# Shaping a nanobody against an archaeal cytidylate kinase

The target is cytidylate kinase from Archaea: MKITISGPPGSGTTTVAKIVAEKLGLKLISAGDVFRQLAAKKGMTVEEFSQYAEENPEIDRLIDQTQKEMAEKEKNVVVEGRLSGWFVKNADLKVWIFADPEVRYSRIAKREGKDLTVVRQETRLREEFEKRRYWKFYSIDIDNWTIYDLIINSGSFDAEGVVEIILKAVEVKKIKVDQK

The starting nanobody, numbered sequentially along its chain: DVQLVESGGGLVQPGGSLRLSCAASGRTFSTYSMGWFRQAPGKEREFVVAIDWDDITLDAVSLEGRFTISRDNAKNTVYLQINSLRPEDTAVYYCASKRPRYRGGGFLPSDMDYWGQGTLVTVSS

This is the structural model for those sequences.
Amino acid sequence: MKITISGPPGSGTTTVAKIVAEKLGLKLISAGDVFRQLAAKKGMTVEEFSQYAEENPEIDRLIDQTQKEMAEKEKNVVVEGRLSGWFVKNADLKVWIFADPEVRYSRIAKREGKDLTVVRQETRLREEFEKRRYWKFYSIDIDNWTIYDLIINSGSFDAEGVVEIILKAVEVKKIKVDQK
Amino acid sequence: DVQLVESGGGLVQPGGSLRLSCAASGRTFSTYSMGWFRQAPGKEREFVVAIDWDDITLDAVSLEGRFTISRDNAKNTVYLQINSLRPEDTAVYYCASKRPRYRGGGFLPSDMDYWGQGTLVTVSS
Repeated sequence: MKITISGPPGSGTTTVAKIVAEKLGLKLISAGDVFRQLAAKKGMTVEEFSQYAEENPEIDRLIDQTQKEMAEKEKNVVVEGRLSGWFVKNADLKVWIFADPEVRYSRIAKREGKDLTVVRQETRLREEFEKRRYWKFYSIDIDNWTIYDLIINSGSFDAEGVVEIILKAVEVKKIKVDQK
Repeated sequence: DVQLVESGGGLVQPGGSLRLSCAASGRTFSTYSMGWFRQAPGKEREFVVAIDWDDITLDAVSLEGRFTISRDNAKNTVYLQINSLRPEDTAVYYCASKRPRYRGGGFLPSDMDYWGQGTLVTVSS
């Protein structure tokens, strides 16, 4: 069973992905796991690799490739990431979680202890640069939601509600854990 | 260290065009993100246009596409082309750069690591 969970910053994907993985008994591949594996491949601590990545911007593409490789090795996995629905082509369920931009900015500002006006401006510029980069490097239009099996507004449901909708979709699609 | 020197500012008529240059010296230029900012009298410094390390560009929507950034890595130089100049474009124009950031970089003034001294553009009536 492979599930991808994706969404813009502040949409609640990390919390939802963790709970879905726990309830289904699946492994979770997060951004932290990708960083740890890349750091290990370079013979670096996570702290050393973080500094290395600041000086080597092509690392973003290597992170995307590493996530794909890690997901290919696992039979029963939740892959959480912005592009995971595009890169994990054989996923049984692809989920996009969004919320209104102002809801997302408020969540980010609270989480990071930052001023809302600053977060709004930072996040808008970052998302636009990321969208253009995904198009340039991968020919991916991040606003094209047609690849997803399920699209959920996390402004309309709490985290547990979003999880229950995902679990019901797994049931309705008759997706089964792959036996080893 | 990175040093940035702007040039090409001056007096220009409304509806005219102007090209600003930013010469960079010091460490690796081609991997840095570059931006142009401006500060009108009595205003805060504001984002105009940027080019990221991978040559992706973004401009301020309020400027209606009149401002274009380009980069020449062989000359370690960034350019700002300003078209259809208006009196409200009168400002000191700053070149700025930042080191690449994994998934964490914005283009607010507070995000920039290095600044030039600025070049004055005056649009007369």

Every structure and effect described here comes from computational prediction, and none has been measured.

## The binder loops and the helix around target Phe129

Round 1 combines Thr31Ile in the binder's CDR1 with Leu108Arg and Asp111Tyr in CDR3, and is predicted to impair binding. Neither this variant nor the starting design can be placed reliably on the kinase, so contacts cannot explain the difference. The starting design remains the baseline, the design on which new mutations are made.

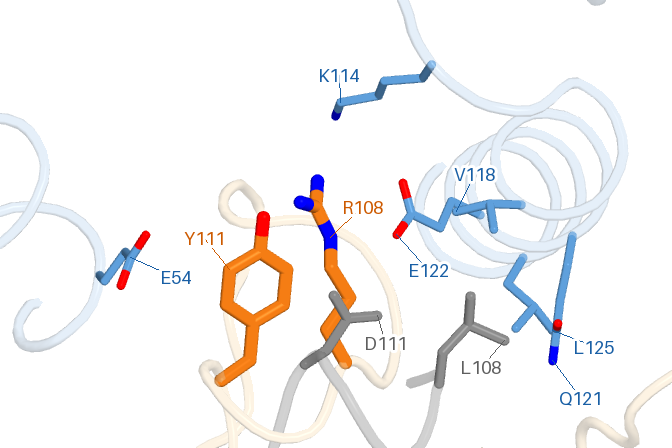
Leu108Arg and Asp111Tyr, with old side chains in gray, new ones in orange, and target residues including Val118, Gln121 and Glu122 in blue. These views use one predicted model apiece and draw its polar contacts as dashes; some don't hold up in repeat predictions, and the text doesn't count them.

Round 2 makes a single mutation in CDR2, Leu58Tyr, and the modelled interaction gets weaker. With a larger, aromatic side chain here, the binder still has no well-defined position. Leu58 stays.

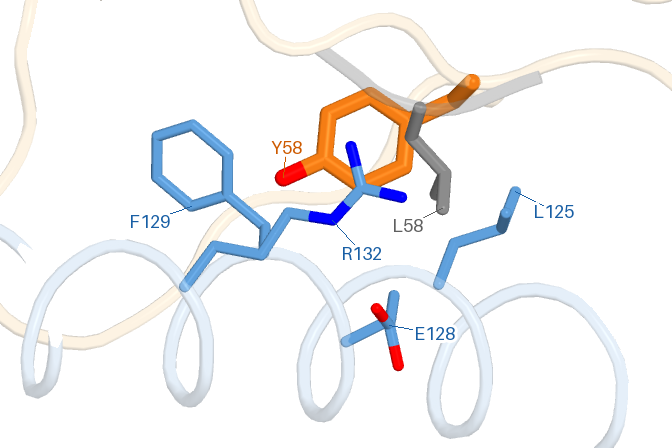
Leu58Tyr with target Leu125, Glu128, Phe129 and Arg132.

Round 3 tries Leu58Val, which is predicted to improve binding greatly. The binder now settles into a definite position, with Val58 against target Glu128 and Phe129. Valine is shorter than leucine or tyrosine and branches close to the backbone, so a reasonable inference is that this helix surface suits a compact hydrophobic group. The variant becomes the baseline.

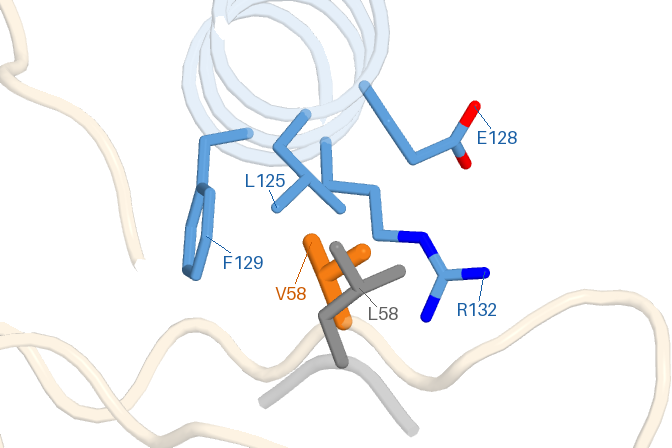
Leu58Val with target Leu125, Glu128, Phe129 and Arg132.

## CDR3 at the acidic patch, and the flanking contacts

In round 4, Tyr102Arg in CDR3 strengthens the modelled interaction. Tyr102 lies against target Phe35, Asp60 and Ile63. Arg102 keeps the first two contacts, reaches target Ala53 and Glu54, and adds a salt bridge to Asp60 and a backbone-to-backbone hydrogen bond with Glu54. Arginine probably suits this acidic patch because its long stem can pack while its tip pairs with a carboxylate. Arg102 joins Val58 in the baseline.

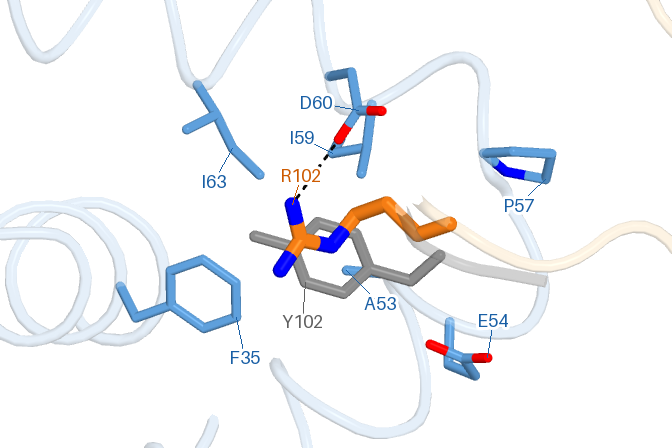
Tyr102Arg among target Phe35, Ala53, Glu54, Asp60 and Ile63.

Round 5 brings Thr57Ile in CDR2 together with Leu108Ile and Asp111Ser, leaving predicted binding about the same. Binder residue 57 bonds to target Arg132 through its backbone, which isoleucine can do as well as threonine. Ile108 keeps target Gln121 and Glu122 but loses Val118, while Ser111 removes a negative charge near target Glu122. These changes may be minor or may cancel. None is kept.

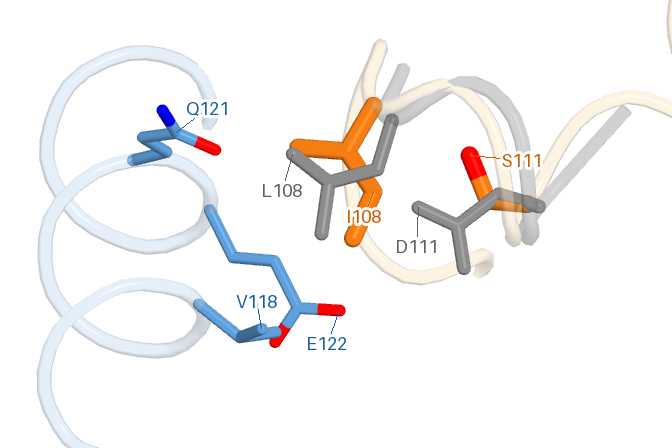
Leu108Ile and Asp111Ser beside target Val118, Gln121 and Glu122.

With Ile56Gln and Thr57Asp in CDR2 and Pro100Met and Phe107Val in CDR3, round 6 is predicted to impair binding severely. In the baseline, Ile56 rests on target Phe129, Arg132, Arg133 and Lys136, Phe107 also covers target Phe129, and Pro100 meets target Pro57. The variant can no longer be positioned with confidence and is dropped. Less hydrophobic cover for Phe129 is a plausible cause, but no mutation is isolated.

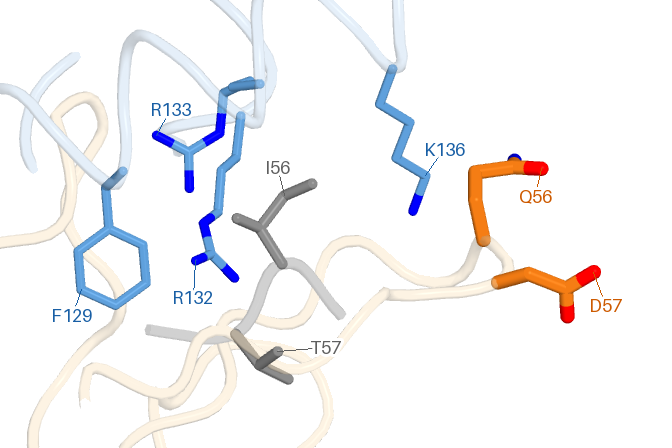
Ile56Gln and Thr57Asp, laid onto the earlier design's pose, with target Phe129, Arg132, Arg133 and Lys136.

Round 7 introduces Ala50Gly in CDR2 with Arg102Lys, Phe107Tyr and Leu108Phe, and the modelled interaction becomes much weaker. Binder positions 50 and 108 keep their partners, and Tyr107 adds target Leu125. The clearest loss is at Lys102, which only grazes target Phe35, Asp60 and Ile63, without arginine's salt bridge or backbone bond. Positive charge alone may therefore be insufficient, although the other mutations could contribute. The baseline stands.

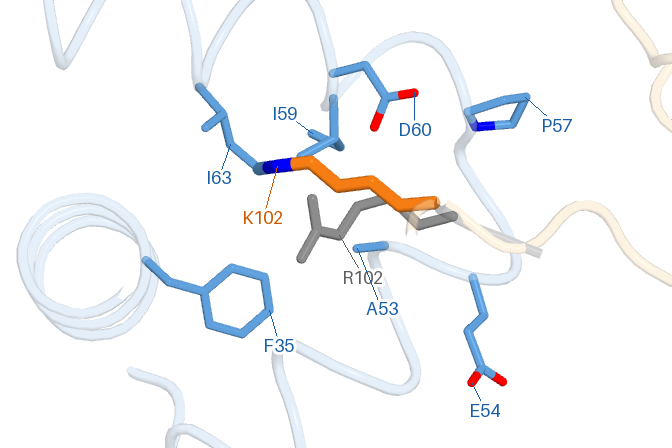
Arg102Lys with target Phe35, Glu54, Asp60 and Ile63.

Round 8 tests Ile56Thr, Arg102Pro and Phe107Val. Predicted binding falls sharply, and the set is discarded. Thr56 retains target Phe129 and Arg132 but loses Arg133 and Lys136, and Val107 only brushes target Leu125 and Phe129. Pro102, with neither a charge nor a backbone NH, packs against target Ala53 and Glu54 but makes neither of arginine's polar bonds. Both sides of the interface appear to suffer, despite new contacts from binder Ala50 and Arg103.

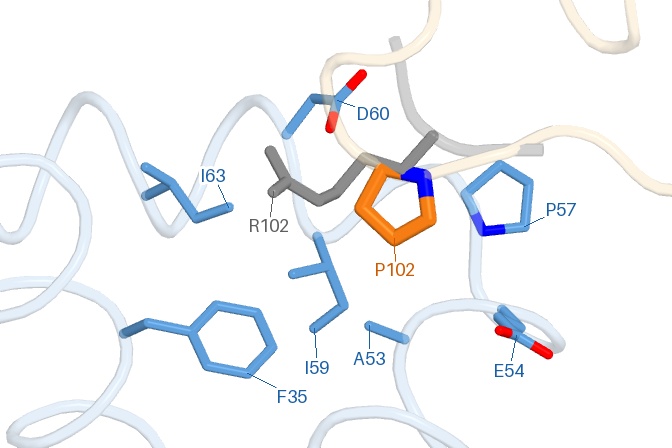
Arg102Pro with target Phe35, Ala53, Glu54 and Asp60.

Round 9 pairs Arg102Pro with Thr57Lys and Leu108Tyr, and is also predicted to impair binding greatly. No reliable placement emerges, so the new contacts are unknown. Proline cannot supply the salt bridge to target Asp60, which may account for part of the loss. The baseline is still the design from round 4.

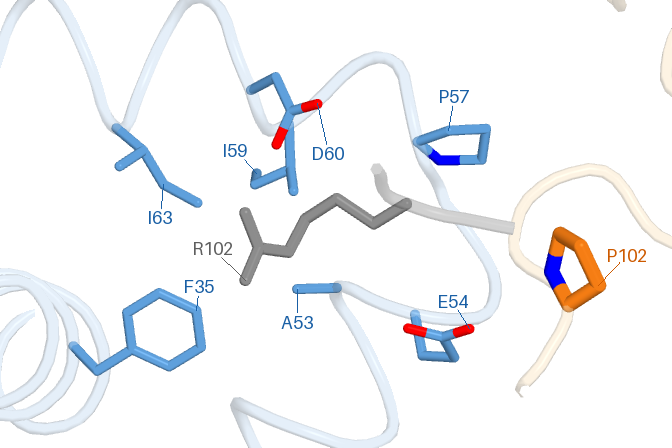
Arg102Pro, laid onto the earlier design's pose, near target Phe35, Glu54 and Asp60.

## CDR2 and CDR3 around target Pro57

In round 10, Pro100Gly alone weakens the modelled interaction. Pro100 sits against target Pro57, whereas Gly100 merely skims target Glu54, and the binder shifts. Its Trp53 trades target Glu58 for Glu54 and Glu55, and its Asp52 and Asp54 lose their salt bridges to target Arg133. In this baseline, proline's rigid ring may help hold the binder where CDR2 can make those bridges. Pro100 stays.

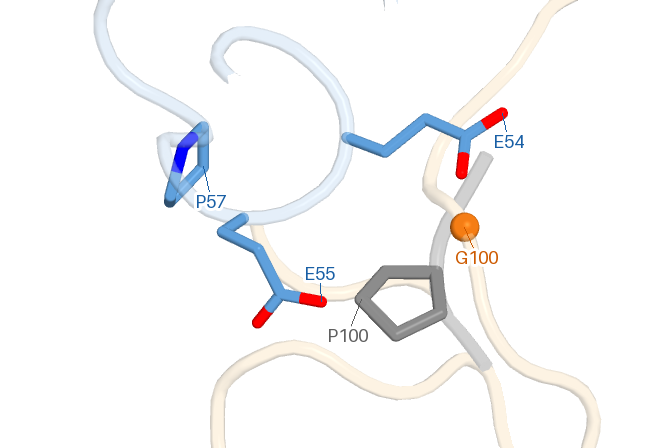
Pro100Gly beside target Glu54, Glu55 and Pro57.

Round 11 combines Asp55Gly and Val58Leu in CDR2 with Pro100Ser and Arg103Gly in CDR3, at a large cost to predicted binding. Contacts at binder positions 55 and 100 are unchanged. Gly103 loses arginine's salt bridge to target Asp60, and neighboring Arg102 loses target Phe35 and its backbone bond with Glu54, although binder Arg99 gains a bridge to that glutamate. Leu58 adds contact with target Leu125, but round 3 suggests its extra length is unhelpful. Nothing is carried forward.

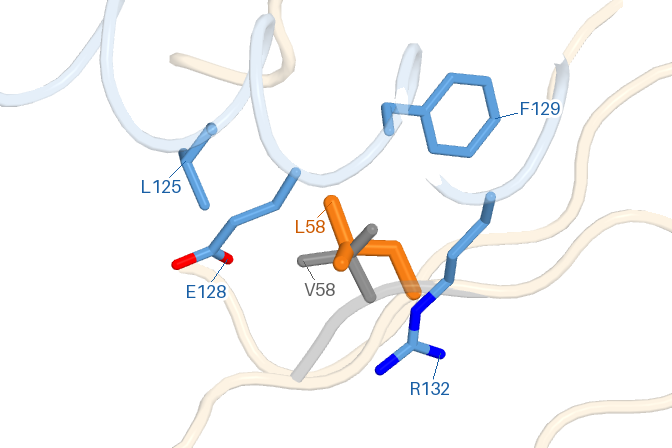
Val58Leu with target Leu125, Glu128, Phe129 and Arg132.

Round 12 makes Tyr32Leu in CDR1, Trp53Leu and Thr57Ser in CDR2, and Ser110Lys in CDR3. The modelled interaction gets stronger. Binder position 32 has no lasting contact before or after, and Ser57 preserves the backbone bond to target Arg132. Leu53 keeps target Pro57 while releasing Glu58, and Lys110 just reaches target Val118.

Elsewhere, binder Asp54 gains packing against target Pro57 and a salt bridge to Arg61, and the backbone of binder Phe107 bonds to target Gln121. In exchange, binder Pro100 leaves target Pro57, and Arg102 loses its backbone bond with target Glu54 and its packing against Asp60. The smaller residue at 53 may let CDR2 settle differently, but the credit cannot be divided. All four mutations enter the baseline.

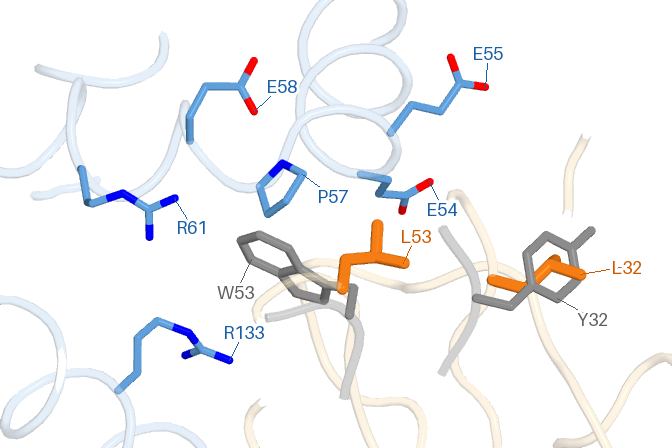
Trp53Leu and Tyr32Leu, with target Pro57, Glu58 and Arg61 among the residues drawn.

Round 13, comprising Pro100Gly, Arg102Tyr, Lys110Ser and Asp111Asn, is predicted to impair binding. CDR3 rearranges: where Arg102 meets target Phe35 and Glu54, Tyr102 lies against target Leu125, Arg126 and Phe129, and binder Arg101 takes over the acidic patch, bridging to Asp60. Gly100 and Asn111 make only light contact, Ser110 makes none that lasts, and binder Phe107 loses target Gln121 and Leu125. The gains apparently fail to repay the losses, and the baseline holds.

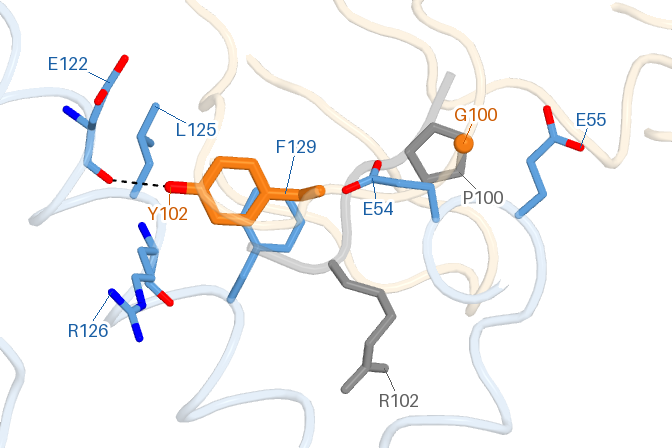
Arg102Tyr and Pro100Gly, with the old binder laid onto the new pose, near target Glu54, Leu125, Arg126 and Phe129.

Round 14 applies Leu53Tyr, Asp54Glu and Leu108Ile, giving a far weaker modelled interaction. Tyr53 still meets target Pro57. The longer binder Glu54 loses that proline, though it keeps the bridge to target Arg61 and adds one to Arg133. Ile108 exchanges target Val118 for Glu122, and binder Phe107 again loses target Gln121 and Leu125. These contacts do not readily explain so large a drop, but an added salt bridge is clearly no guarantee of a gain. The variant is set aside.

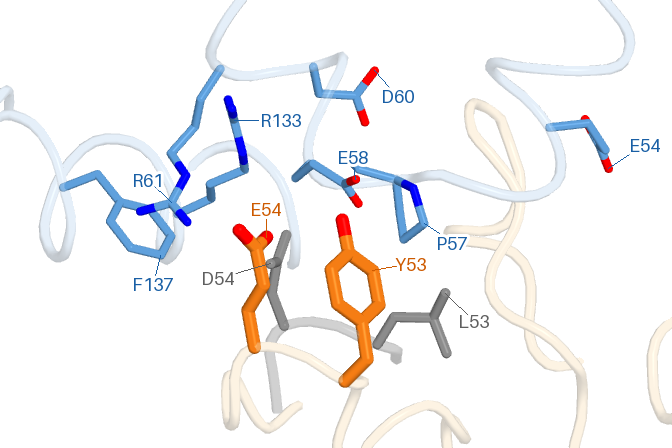
Asp54Glu and Leu53Tyr with target Pro57, Arg61, Arg133 and Phe137.

Round 15 restores four starting residues through Leu32Tyr, Leu53Trp, Val58Leu and Lys110Ser, and is predicted to impair binding heavily. Trp53 regains target Glu58, while binder Asp54 loses target Pro57 and Arg61, and Phe107 loses its bond to target Gln121. Leu58 spreads onto target Leu125 and Arg132 in addition to valine's partners. Taken with rounds 3 and 11, this hints that leucine touches more but fits less well, though it is not isolated here. The baseline is unchanged.

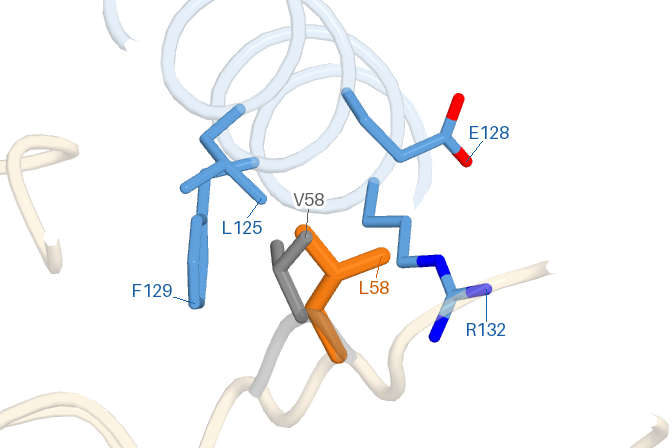
Val58Leu beside target Leu125, Glu128, Phe129 and Arg132.

## The middle of CDR3 and target Glu54

Round 16 places Pro100Gly, Arg101His and Asp113Glu in CDR3 and is predicted to improve binding. Arg101 scarcely reaches target Glu54, but His101 packs against target Glu54 and Pro57, forms backbone hydrogen bonds with Glu54, and hydrogen-bonds to Asp60. Gly100 remains in light contact, and Glu113 has no steady partner. Binder Arg103 and Leu108 gain packing, while Arg102 and Phe107 lose some.

The compact histidine ring, able both to pack and to hydrogen-bond, is the likeliest contributor, though it is not tested alone. All three mutations join the baseline, including Pro100Gly, which was unfavorable by itself in round 10.

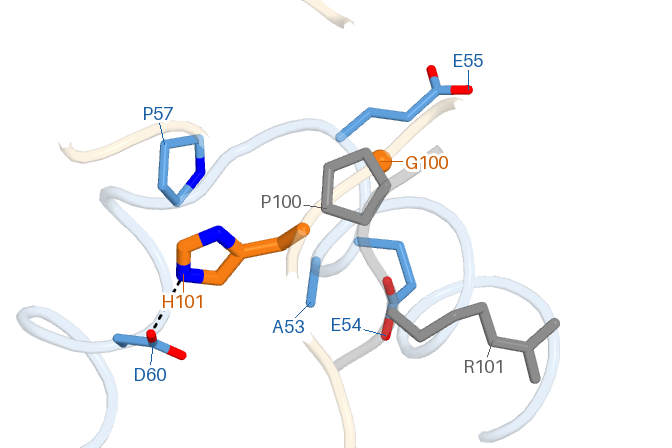
Arg101His and Pro100Gly, with the old binder laid onto the new pose, beside target Glu54, Pro57 and Asp60.

In round 17, Ser57Glu, Arg103Leu and Phe107Leu weaken the modelled interaction greatly. Glu57 keeps the backbone bond to target Arg132, and Leu107 holds target Phe129 while adding Leu125. Arg103 packs against target Phe35 and forms a salt bridge with Glu54, but Leu103 leaves both for target Phe129. Losing this charged anchor is a plausible cause, even though binder Arg102 picks up a bridge to target Glu54. The mutations are not retained.

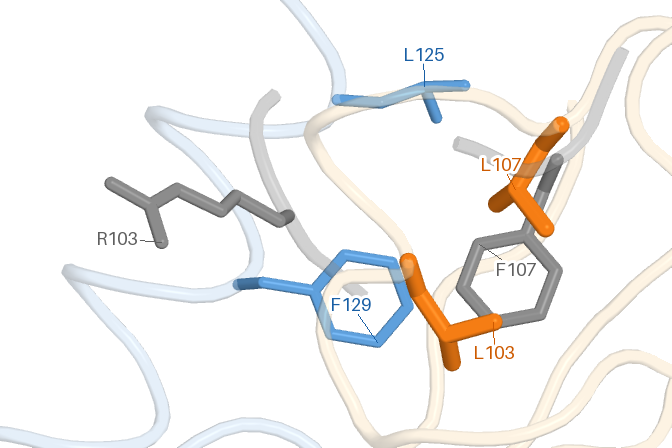
Arg103Leu and Phe107Leu, with the old binder laid onto the new pose, near target Leu125 and Phe129.

Round 18 tries Gly104Ser in CDR3, and predicted binding is essentially unchanged. Gly104 lightly touches target Glu122 and Arg126, whereas Ser104 lightly touches target Glu54, to which binder Arg102 gains a backbone hydrogen bond. Neither residue at 104 engages the kinase closely, which may explain the indifference. Gly104 stays.

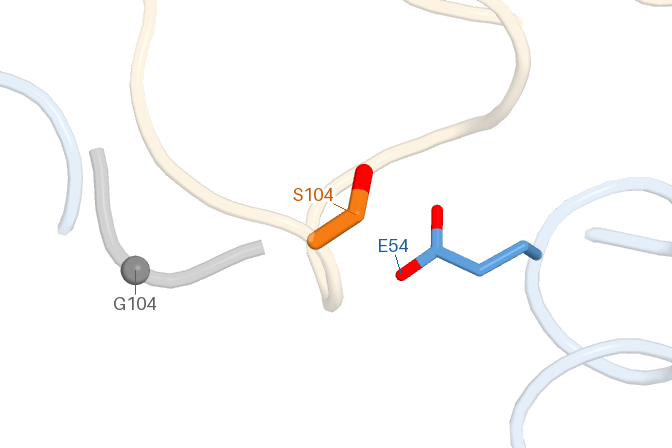
Gly104Ser, with the old binder laid onto the new pose, beside target Glu54.

## The whole interface

The best design is the baseline from round 16, carrying Tyr32Leu, Trp53Leu, Thr57Ser, Leu58Val, Pro100Gly, Arg101His, Tyr102Arg, Ser110Lys and Asp113Glu. Its interface is modelled with confidence, and its predicted binding is far stronger than that of the starting nanobody.

Its sequence is: DVQLVESGGGLVQPGGSLRLSCAASGRTFSTLSMGWFRQAPGKEREFVVAIDLDDISVDAVSLEGRFTISRDNAKNTVYLQINSLRPEDTAVYYCASKRGHRRGGGFLPKDMEYWGQGTLVTVSS

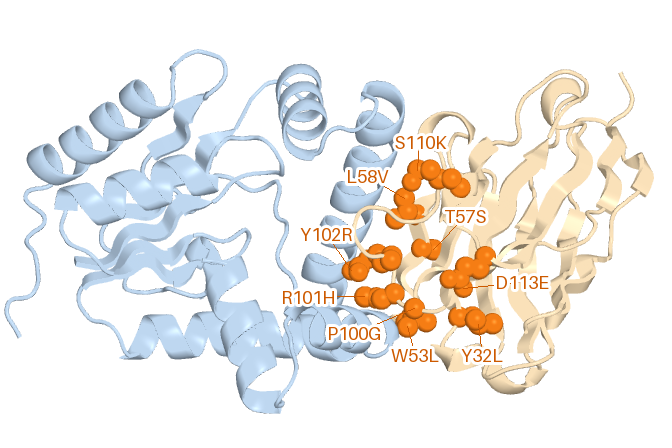
The final complex, with the target in pale blue, the binder in pale orange, and side chains that differ from the start as orange spheres.

Around target Phe129, the predictions favor closely fitted hydrophobic side chains. Valine at binder position 58 has the clearest support, since it outperforms leucine and tyrosine in otherwise identical designs. Binder Ile56 and Phe107 cover the same phenylalanine, although their replacements fare poorly only in combinations and are never tested alone. Position 57 bonds through its backbone and appears more tolerant.

At target Glu54 and Asp60, the predictions favor cationic and hydrogen-bonding side chains in CDR3: His101, Arg102 and Arg103. Of these, only Arg102 is supported by a single mutation. Nearby, the favored arrangement puts a moderate-sized Leu53 on target Pro57 and a short, acidic Asp54 against target Arg61. At another part of the site, binder Leu108 covers target Val118 and Gln121, and Lys110 pairs with target Glu122.

The predictions thus argue against enlarging binder position 58, against shrinking the hydrophobic cover at 56 and 107 or making it polar, and against giving up the arginines at 102 and 103.